# Editing an antibody Fv against Rhizoctonia solani nuclear transport factor 2

The target, nuclear transport factor 2: MASPTPAQITDQLATFYYASLSGDRSQLANIYKDGSTLSWEGAQFQGPPAILEKIKAFPEGVQFKVTTKDFQICGDKMLVLVTGQLITDPNAQPLHFSQSFVLAGDGVGGFYVANDIFRLNYG

The starting Fv: VH: EVQLVESGGNLVQPGGSLRLSCEVSGFKAGIYPMSWVRQAPGQGLEWLSIIWTDGDTNYAESVKDRFTISRPDSKNTLYLQMNSLRAEDTGTYFCARSFVLPRPRNDVWGQGTTVTVSS VL: DIQMTQSPSSLSASVGDRVTITCQASQDVGKRLNWYQQKPGKAPKLLIYGASTRATGVSSKFSGSGSGTHFTLTISSLQPEDIATYYCQQIYTSPPSFGGGTKVEIK

Computed backbone of the complex, before any changes:
Amino acid sequence: MASPTPAQITDQLATFYYASLSGDRSQLANIYKDGSTLSWEGAQFQGPPAILEKIKAFPEGVQFKVTTKDFQICGDKMLVLVTGQLITDPNAQPLHFSQSFVLAGDGVGGFYVANDIFRLNYG
Amino acid sequence: EVQLVESGGNLVQPGGSLRLSCEVSGFKAGIYPMSWVRQAPGQGLEWLSIIWTDGDTNYAESVKDRFTISRPDSKNTLYLQMNSLRAEDTGTYFCARSFVLPRPRNDVWGQGTTVTVSS
Amino acid sequence: DIQMTQSPSSLSASVGDRVTITCQASQDVGKRLNWYQQKPGKAPKLLIYGASTRATGVSSKFSGSGSGTHFTLTISSLQPEDIATYYCQQIYTSPPSFGGGTKVEIK
């Protein structure tokens, strides 16, 4: 099928996003639009330049391991929840995280990340 | 640098088999859907198959049950196993990288490998 | 399956001419339409996706328009490096079929 299913969109988003965070972070500009927002540990960033500036500020060598990914269709939007591990040092215990995405329609049949919330899970 | 390089094209008799390879450089093959597209001599492009990031596959009806797309995690390489080859399978075979956000497209292509099916 | 019909099948134009190529779908595909350029002896290259969005690094002389069943690719000022066959592809449904191509040459 040329058109991906919601499950395939979810899988591709998660795979692309975390591979980009561990590698070439500049590629993430392509999934956001001017109205997109990122909440990272409570701090707010709006638009691709501010979002990318925050993402590029992460330490190099950080690796992400996705544990679960789920989706729900919410009207014309899609909610994605990802849980996983963040590995900053191979000799340290992994941190656990949750990240939610809202994929919104772009008005012409495509999707972009409209909302993006990242949280470390303590405890 | 992002690059796709196909290999394995050869002369083969009708009914024969051939395995094409696509070596992926500059990205991990598993993070994008990957496709095969062919072009008969002097003809247009024909989509053949895709493997999605979750491992699910789709095939054109013309090659279904004869061709198998695969992407073993350990090798950063896309394969096309072609069985029961026919004269109409003659052509240049391209691998392509796909991306679906915001919309599906084939954004990186290899230069192709040529398959000739002839007695 | 969705049939994609391109016209003309070939054309010759002078350097500097504005060139328009059309693509017709047998049913409504919305804006799920890509354009590719294939220079002689080379691999295809993505030009336009989503009917009108230029791929990264593609010259602004290429523009796409259309929705539904009728689409156009325009080359604003034809140059020798634009000698190629141009293909449309619908990505609305499987199989993601290509048009038959339009071969563009210089007079």
């Amino acid at each position: 099928m040329a058109s991906p299913t919601p499950a395939q969109i979810t899988d591709q988003l998660a795979t692309f996003y975390y591979a980009s965070l561990s590698g070439d972070r500049s590629q993430l500009a392509n999934i956001y639009k001017d109205g997109s927002t990122l909440s990272w540990e409570g701090a707010q960033f709006q638009g691709p330049p501010a979002i990318l500036e925050k993402i590029k500020a992460f330490p190099e060598g950080v690796q992400f391991k996705v544990t679960t990914k789920d989706f729900q269709i919410c009207g014309d939007k899609m909610l994605v929840l990802v849980t996983g591990q963040l590995i900053t040092d191979p000799n340290a215990q992994p941190l656990h995280f949750s990240q939610s995405f809202v994929l919104a329609g772009d008005g012409v049949g495509g999707f972009y990340v409209a909302n993006d919330i990242f949280r470390l899970n303590y405890g | 640098e992002v690059q796709l390089v196909e290999s394995g094209g050869n002369l083969v008799q009708p009914g024969g088999s051939l395995r094409l390879s696509c070596e992926v450089s500059g990205f991990k093959a598993g993070i994008y859907p990957m496709s095969w597209v062919r072009q008969a001599p002097g003809q247009g492009l024909e989509w053949l198959s895709i493997i999605w990031t979750d491992g699910d596959t789709n095939y054109a009806e013309s090659v279904k049950d004869r061709f198998t797309i695969s992407r073993p995690d350990s090798k950063n390489t896309l394969y096309l196993q072609m069985n029961s080859l026919r004269a109409e399978d003659t052509g240049t075979y391209f691998c392509a990288r796909s991306f679906v956000l915001p919309r599906p497209r084939n954004d990186v292509w290899g230069q192709g490998t040529t398959v000739t099916v002839s007695s | 399956d969705i049939q994609m019909t391109q016209s003309p099948s070939s054309l010759s134009a002078s350097v500097g001419d504005r060139v328009t190529i059309t693509c017709q779908a047998s049913q409504d595909v919305g804006k799920r339409l890509n354009w590719y350029q294939q220079k002689p002896g080379k691999a295809p290259k993505l030009l336009i996706y989503g009917a009108s969005t230029r791929a990264t690094g593609v010259s602004s002389k290429f523009s796409g328009s259309g929705s539904g069943t009728h689409f156009t690719l325009t080359i604003s000022s034809l140059q020798p490096e634009d000698i190629a066959t141009y293909y449309c592809q619908q990505i609305y449904t499987s199989p993601p079929s290509f048009g038959g191509g339009t071969k563009v040459e210089i007079k």

The site comprised the target's N-terminal tail (Met1 to Pro4), a helical face from Gln8 to Ala19, a second helical patch around Asn30 and Ile31, and the stretch from Asp106 to Phe111. Heavy CDR-H1 and CDR-H2 lay against the helical face, CDR-H3 reached a hydrophobic cluster of target Leu13, Ile31 and Phe111, and light CDR-L3 met the tail.

All structures and binding outcomes here were computed, not measured. Residues are numbered sequentially along each chain, without an antibody numbering scheme. Each mutant was compared with the template, the best design up to that point.

## 1. Light T93S

Light T93S left predicted binding essentially unchanged, and the template stayed. Threonine had only grazed target Ala2 and Ser3, and serine still grazed Ser3. The missing methyl group apparently contributed little.

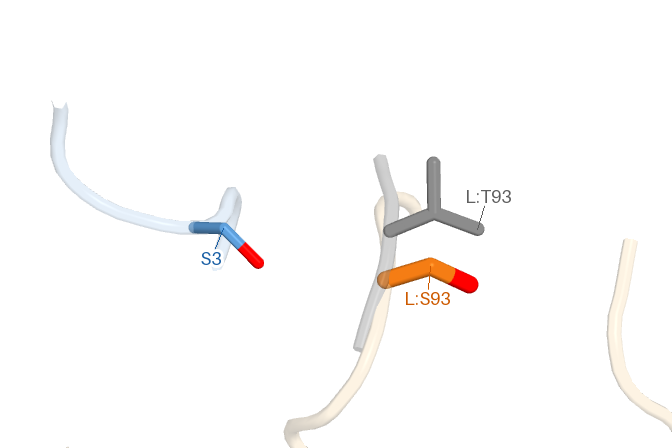
Light T93S beside target Ser3, with the old side chain gray, the new one orange and target residues blue. In every panel, a dashed line is a polar contact in that particular model; the text follows the consensus of the predictions, so the two can differ.

## 2. Light I91H

Light I91H came out level in the prediction and was not kept. Isoleucine had brushed target Ala2 and Ser3, whereas histidine made a hydrogen bond to Ser3 through its backbone. Heavy Arg103 also picked up target Gly109, but these additions brought no clear advantage.

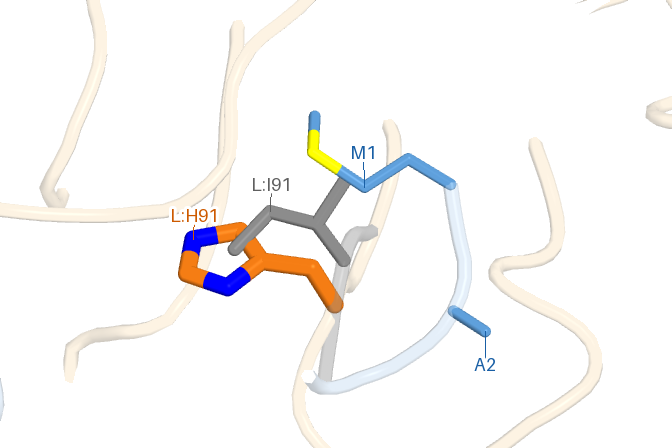
Light I91H with target Met1 and Ala2.

## 3. Heavy G30H

The calculation was indifferent to heavy G30H, so the template stood. Both glycine and histidine only skimmed target Thr15, suggesting that this position lay at the rim, with room for a ring but little for it to engage.

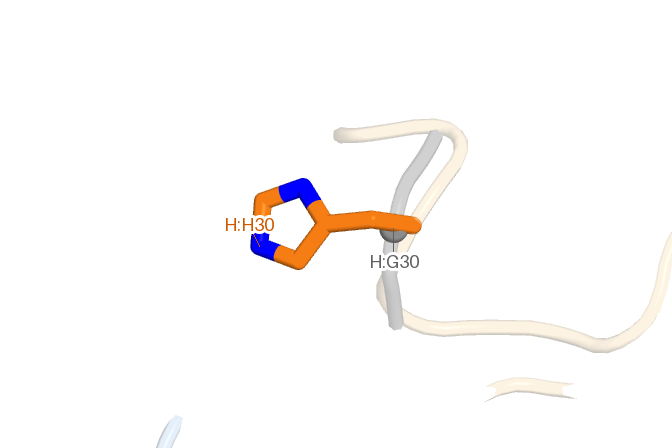
Heavy G30H, with no target residue near enough to be drawn.

## 4. Heavy F99A

Heavy F99A was strongly disfavored by the calculation and was discarded. The phenyl ring had rested against target Gln12 and Phe16, while alanine made no persistent contact. Heavy Val100 also lost target Pro4, and heavy Asp54 lost its packing against target Asp11. The ring probably both covered the helix and helped seat the surrounding loops.

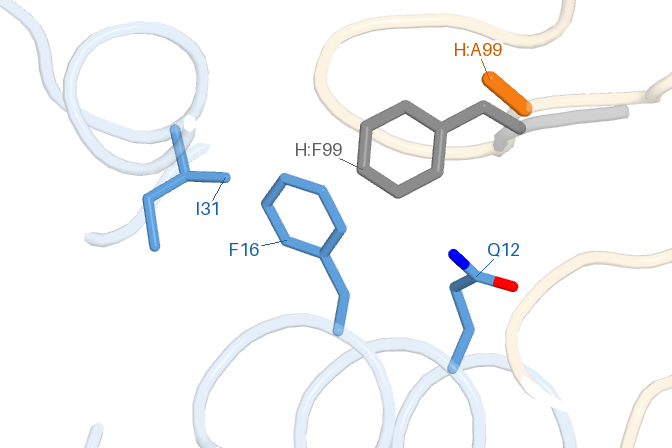
Heavy F99A with target Gln12, Phe16 and Ile31.

## 5. Heavy D54Y, D56E and L101Y

Heavy D54Y, D56E and L101Y together came out far behind in the prediction and were dropped. In the template, heavy Asp54 had lain against target Asp11 with a backbone hydrogen bond, Asp56 had grazed target Gln8, and Leu101 had sat among target Leu13, Ile31 and Phe111. The mutant could not be placed reliably. Crowding by either tyrosine was plausible, but no single edit could be blamed.

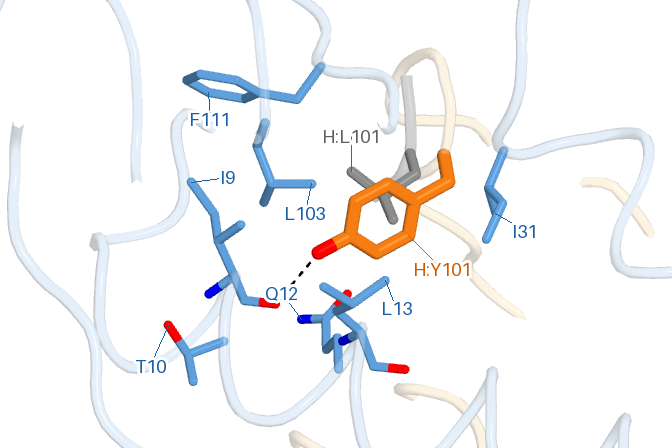
Heavy L101Y amid target residues including Leu13, Ile31 and Phe111.

## 6. Heavy I31A, W52Y and R103F

Combining heavy I31A, W52Y and R103F was predicted to impair binding severely, and the template was retained. Heavy Ile31 had covered target Thr15 and Ala19, and Trp52 had spanned the tail and target Gln8. Heavy Arg103 had formed a salt bridge with target Asp106 and a hydrogen bond to the Val108 backbone. With three patches altered and no dependable docking geometry, the cause remained open.

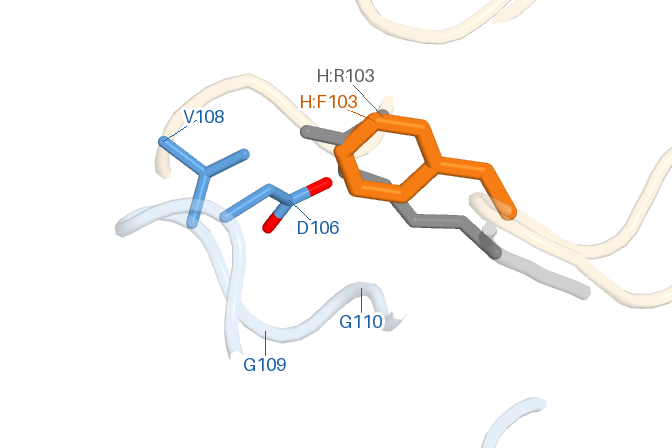
Heavy R103F with target Asp106, Val108, Gly109 and Gly110.

## 7. Light S94D

Light S94D was favored by the calculation and became the template. Serine had simply leaned on target Met1. Aspartate contacted both Met1 and Ala2 and hydrogen-bonded to their backbone, while heavy Trp47 and Asn106 also closed around Met1. A carboxylate suits the exposed amide groups and positive charge at the start of a chain, which may have outweighed losses such as the hydrogen bond from light Tyr92 to target Ser3.

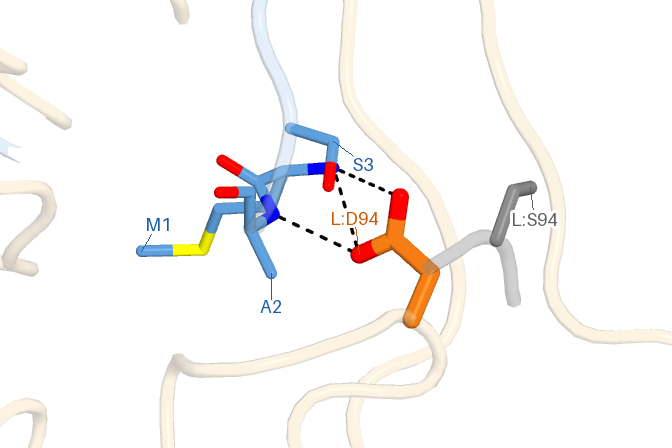
Light S94D with target Met1, Ala2 and Ser3.

## 8. Heavy P104G

Heavy P104G came out ahead in the prediction and was carried forward. Neither residue did more than brush the target's tail, but the neighbors rearranged. Heavy Leu101 gained a backbone-to-backbone hydrogen bond with target Phe111, heavy Val100 reached target Phe16, and heavy Phe99 exchanged target Gln12 and Phe16 for Asn30. Heavy Tyr32 lost its hydrogen bond to target Gln27. Replacing rigid proline with glycine probably let CDR-H3 settle into a better fit.

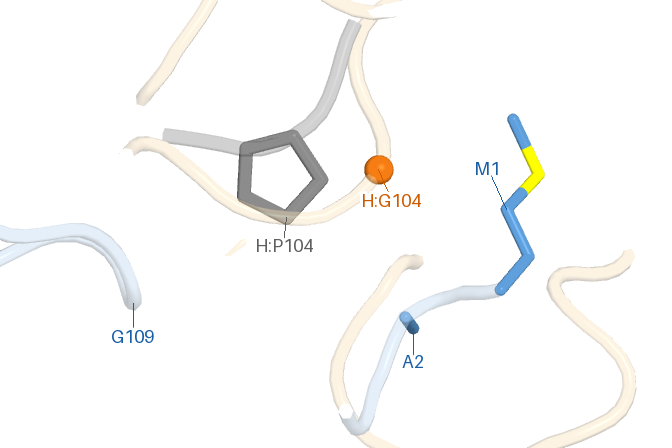
Heavy P104G with target Met1, Ala2 and Gly109.

## 9. Heavy Y32T

Heavy Y32T fell far behind in the prediction and was not adopted. Tyrosine had lain against target Phe16, whereas the short threonine only grazed target Gln12. Heavy Phe99 regained Phe16, but heavy Leu101 lost its backbone bond to target Phe111. The aromatic contact seemed hard to replace without disturbing CDR-H3.

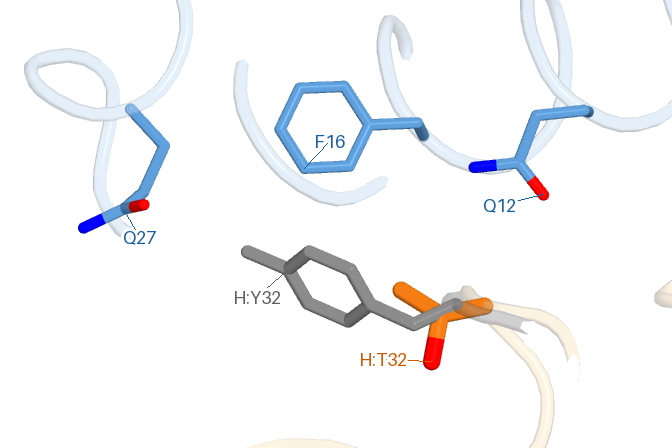
Heavy Y32T with target Gln12, Phe16 and Gln27.

## 10. Heavy F99T and G104K, light R32Q

The calculation disfavored heavy F99T and G104K combined with light R32Q, leaving the template in place. Threonine lost the contact that heavy Phe99 had made with target Asn30. Lysine, like glycine, only skimmed the tail, and glutamine preserved the arginine's contacts with target Val108 and Gly109. Losing the ring fitted the result for F99A, although giving up glycine's flexibility could also have mattered.

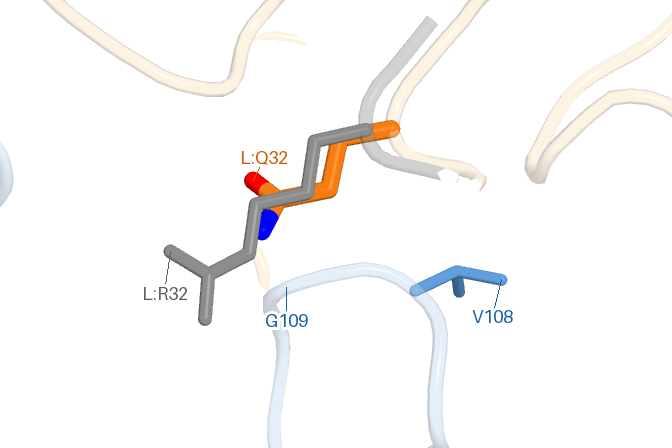
Light R32Q with target Val108 and Gly109.

## 11. Heavy P33L, S35Y and F99S

Heavy P33L, S35Y and F99S were together predicted to weaken binding greatly and were set aside. Heavy Pro33 had contacted target Gln12, Phe99 had contacted target Asn30, and Ser35 had made no lasting contact. No trustworthy arrangement emerged for the mutant. It again lacked the ring at position 99, but the added bulk at 33 and 35 could also have distorted the binding surface.

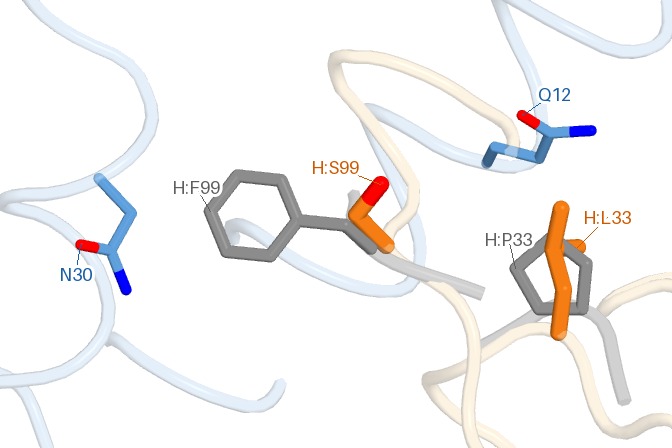
Heavy P33L and F99S with target Gln12 and Asn30.

## 12. Heavy I31A

On its own, heavy I31A was strongly disfavored by the calculation, and isoleucine stayed. Its branched side chain had fitted against target Thr15 and Ala19, while alanine made only glancing contact with these and Phe16. This shallow patch seemed to need the larger hydrophobic group. The edit could therefore have accounted for much of the loss in mutant 6.

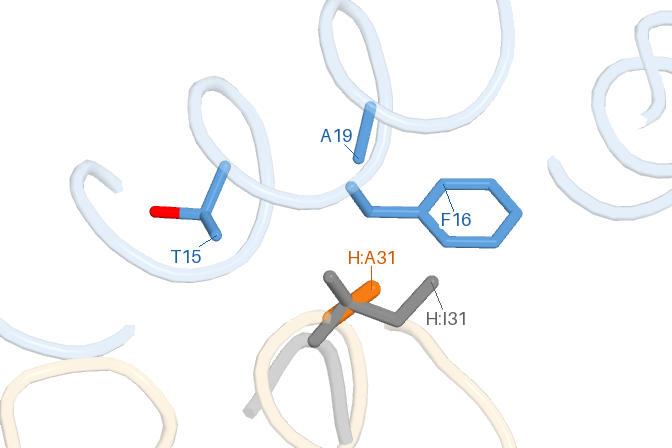
Heavy I31A with target Thr15, Phe16 and Ala19.

## 13. Heavy P33A, P102N and R103F

Heavy P33A, P102N and R103F were jointly predicted to improve binding, and this mutant became the template. Alanine loosened the contact with target Gln12, while asparagine settled against target Gly110, which proline had only brushed. By now heavy Arg103 had left its original salt bridge and lay against target Ser3, Pro4 and Gly109, hydrogen-bonding to the Gly109 backbone. Phenylalanine instead covered target Pro4 and Gln12, and heavy Val100 gained target Asn30 and Ile31.

An aromatic ring suits a proline surface, and removing another proline may have relaxed CDR-H3, but no edit could be credited separately. R103F had also appeared in mutant 6, with different partners and an earlier template.

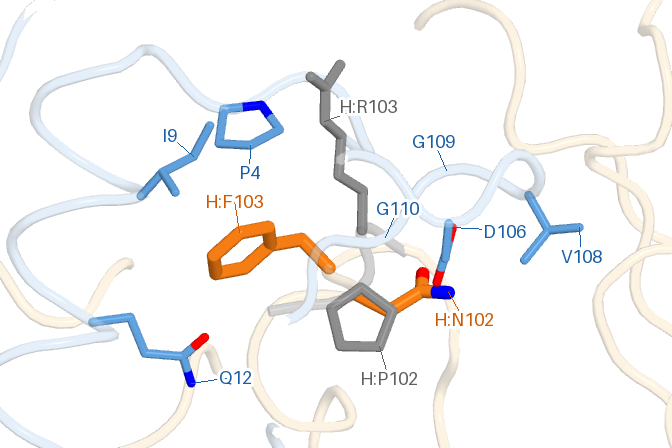
Heavy R103F and P102N with target residues including Pro4, Gln12 and Gly110.

## 14. Heavy L101Y

Heavy L101Y alone came out far behind in the prediction and was rejected. Leucine had nestled among target Leu13, Ile31 and Phe111, with backbone hydrogen bonds to Gln12 and Phe111. Tyrosine kept touching Ile31 and Phe111 and bonded to the target Asn30 backbone, but lost Leu13 and both earlier bonds. Heavy Val100 also lost target Asn30 and Ile31. The pocket was probably too tight for tyrosine, consistent with mutant 5.

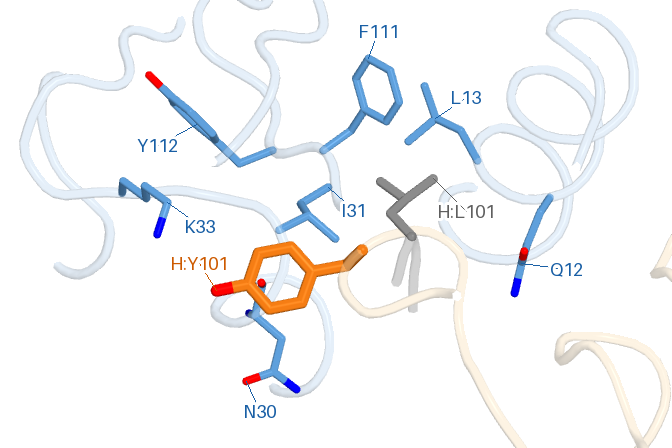
Heavy L101Y with target residues including Leu13, Asn30, Ile31 and Phe111.

## The final design and what the target wants

The best design was mutant 13, carrying light S94D and heavy P33A, P102N, R103F and P104G. It came out far ahead of the start in the prediction, with a confidently modelled interface.

Its sequence: VH: EVQLVESGGNLVQPGGSLRLSCEVSGFKAGIYAMSWVRQAPGQGLEWLSIIWTDGDTNYAESVKDRFTISRPDSKNTLYLQMNSLRAEDTGTYFCARSFVLNFGRNDVWGQGTTVTVSS VL: DIQMTQSPSSLSASVGDRVTITCQASQDVGKRLNWYQQKPGKAPKLLIYGASTRATGVSSKFSGSGSGTHFTLTISSLQPEDIATYYCQQIYTDPPSFGGGTKVEIK

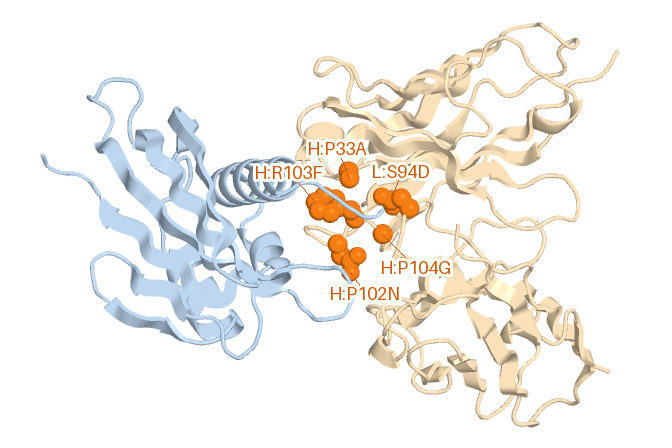
The final complex, with the target pale blue, the binder pale orange and side chains that differ from the start as orange spheres.

The predictions favored a hydrophobic center: leucine at heavy 101 in the pocket of target Leu13, Ile31 and Phe111, isoleucine at heavy 31 over target Thr15 and Ala19, and aromatic rings at heavy 32 and 99 near target Phe16 and Asn30. At the target's tail they favored aspartate at light 94. Heavy Trp52 against the tail, and heavy Thr53 and Asp54 bonding to target Asp11, persisted throughout the templates but were never tested singly.

In CDR-H3, the calculation preferred glycine to proline at heavy 104. It favored Asn102 and Phe103 as a set with heavy Ala33, without needing the original salt bridge. The edits tried at heavy 30 and light 91 and 93 made little predicted difference. What the predictions argued against was shrinking heavy 31, 32 or 99, or putting a bulky, polar ring at heavy 101.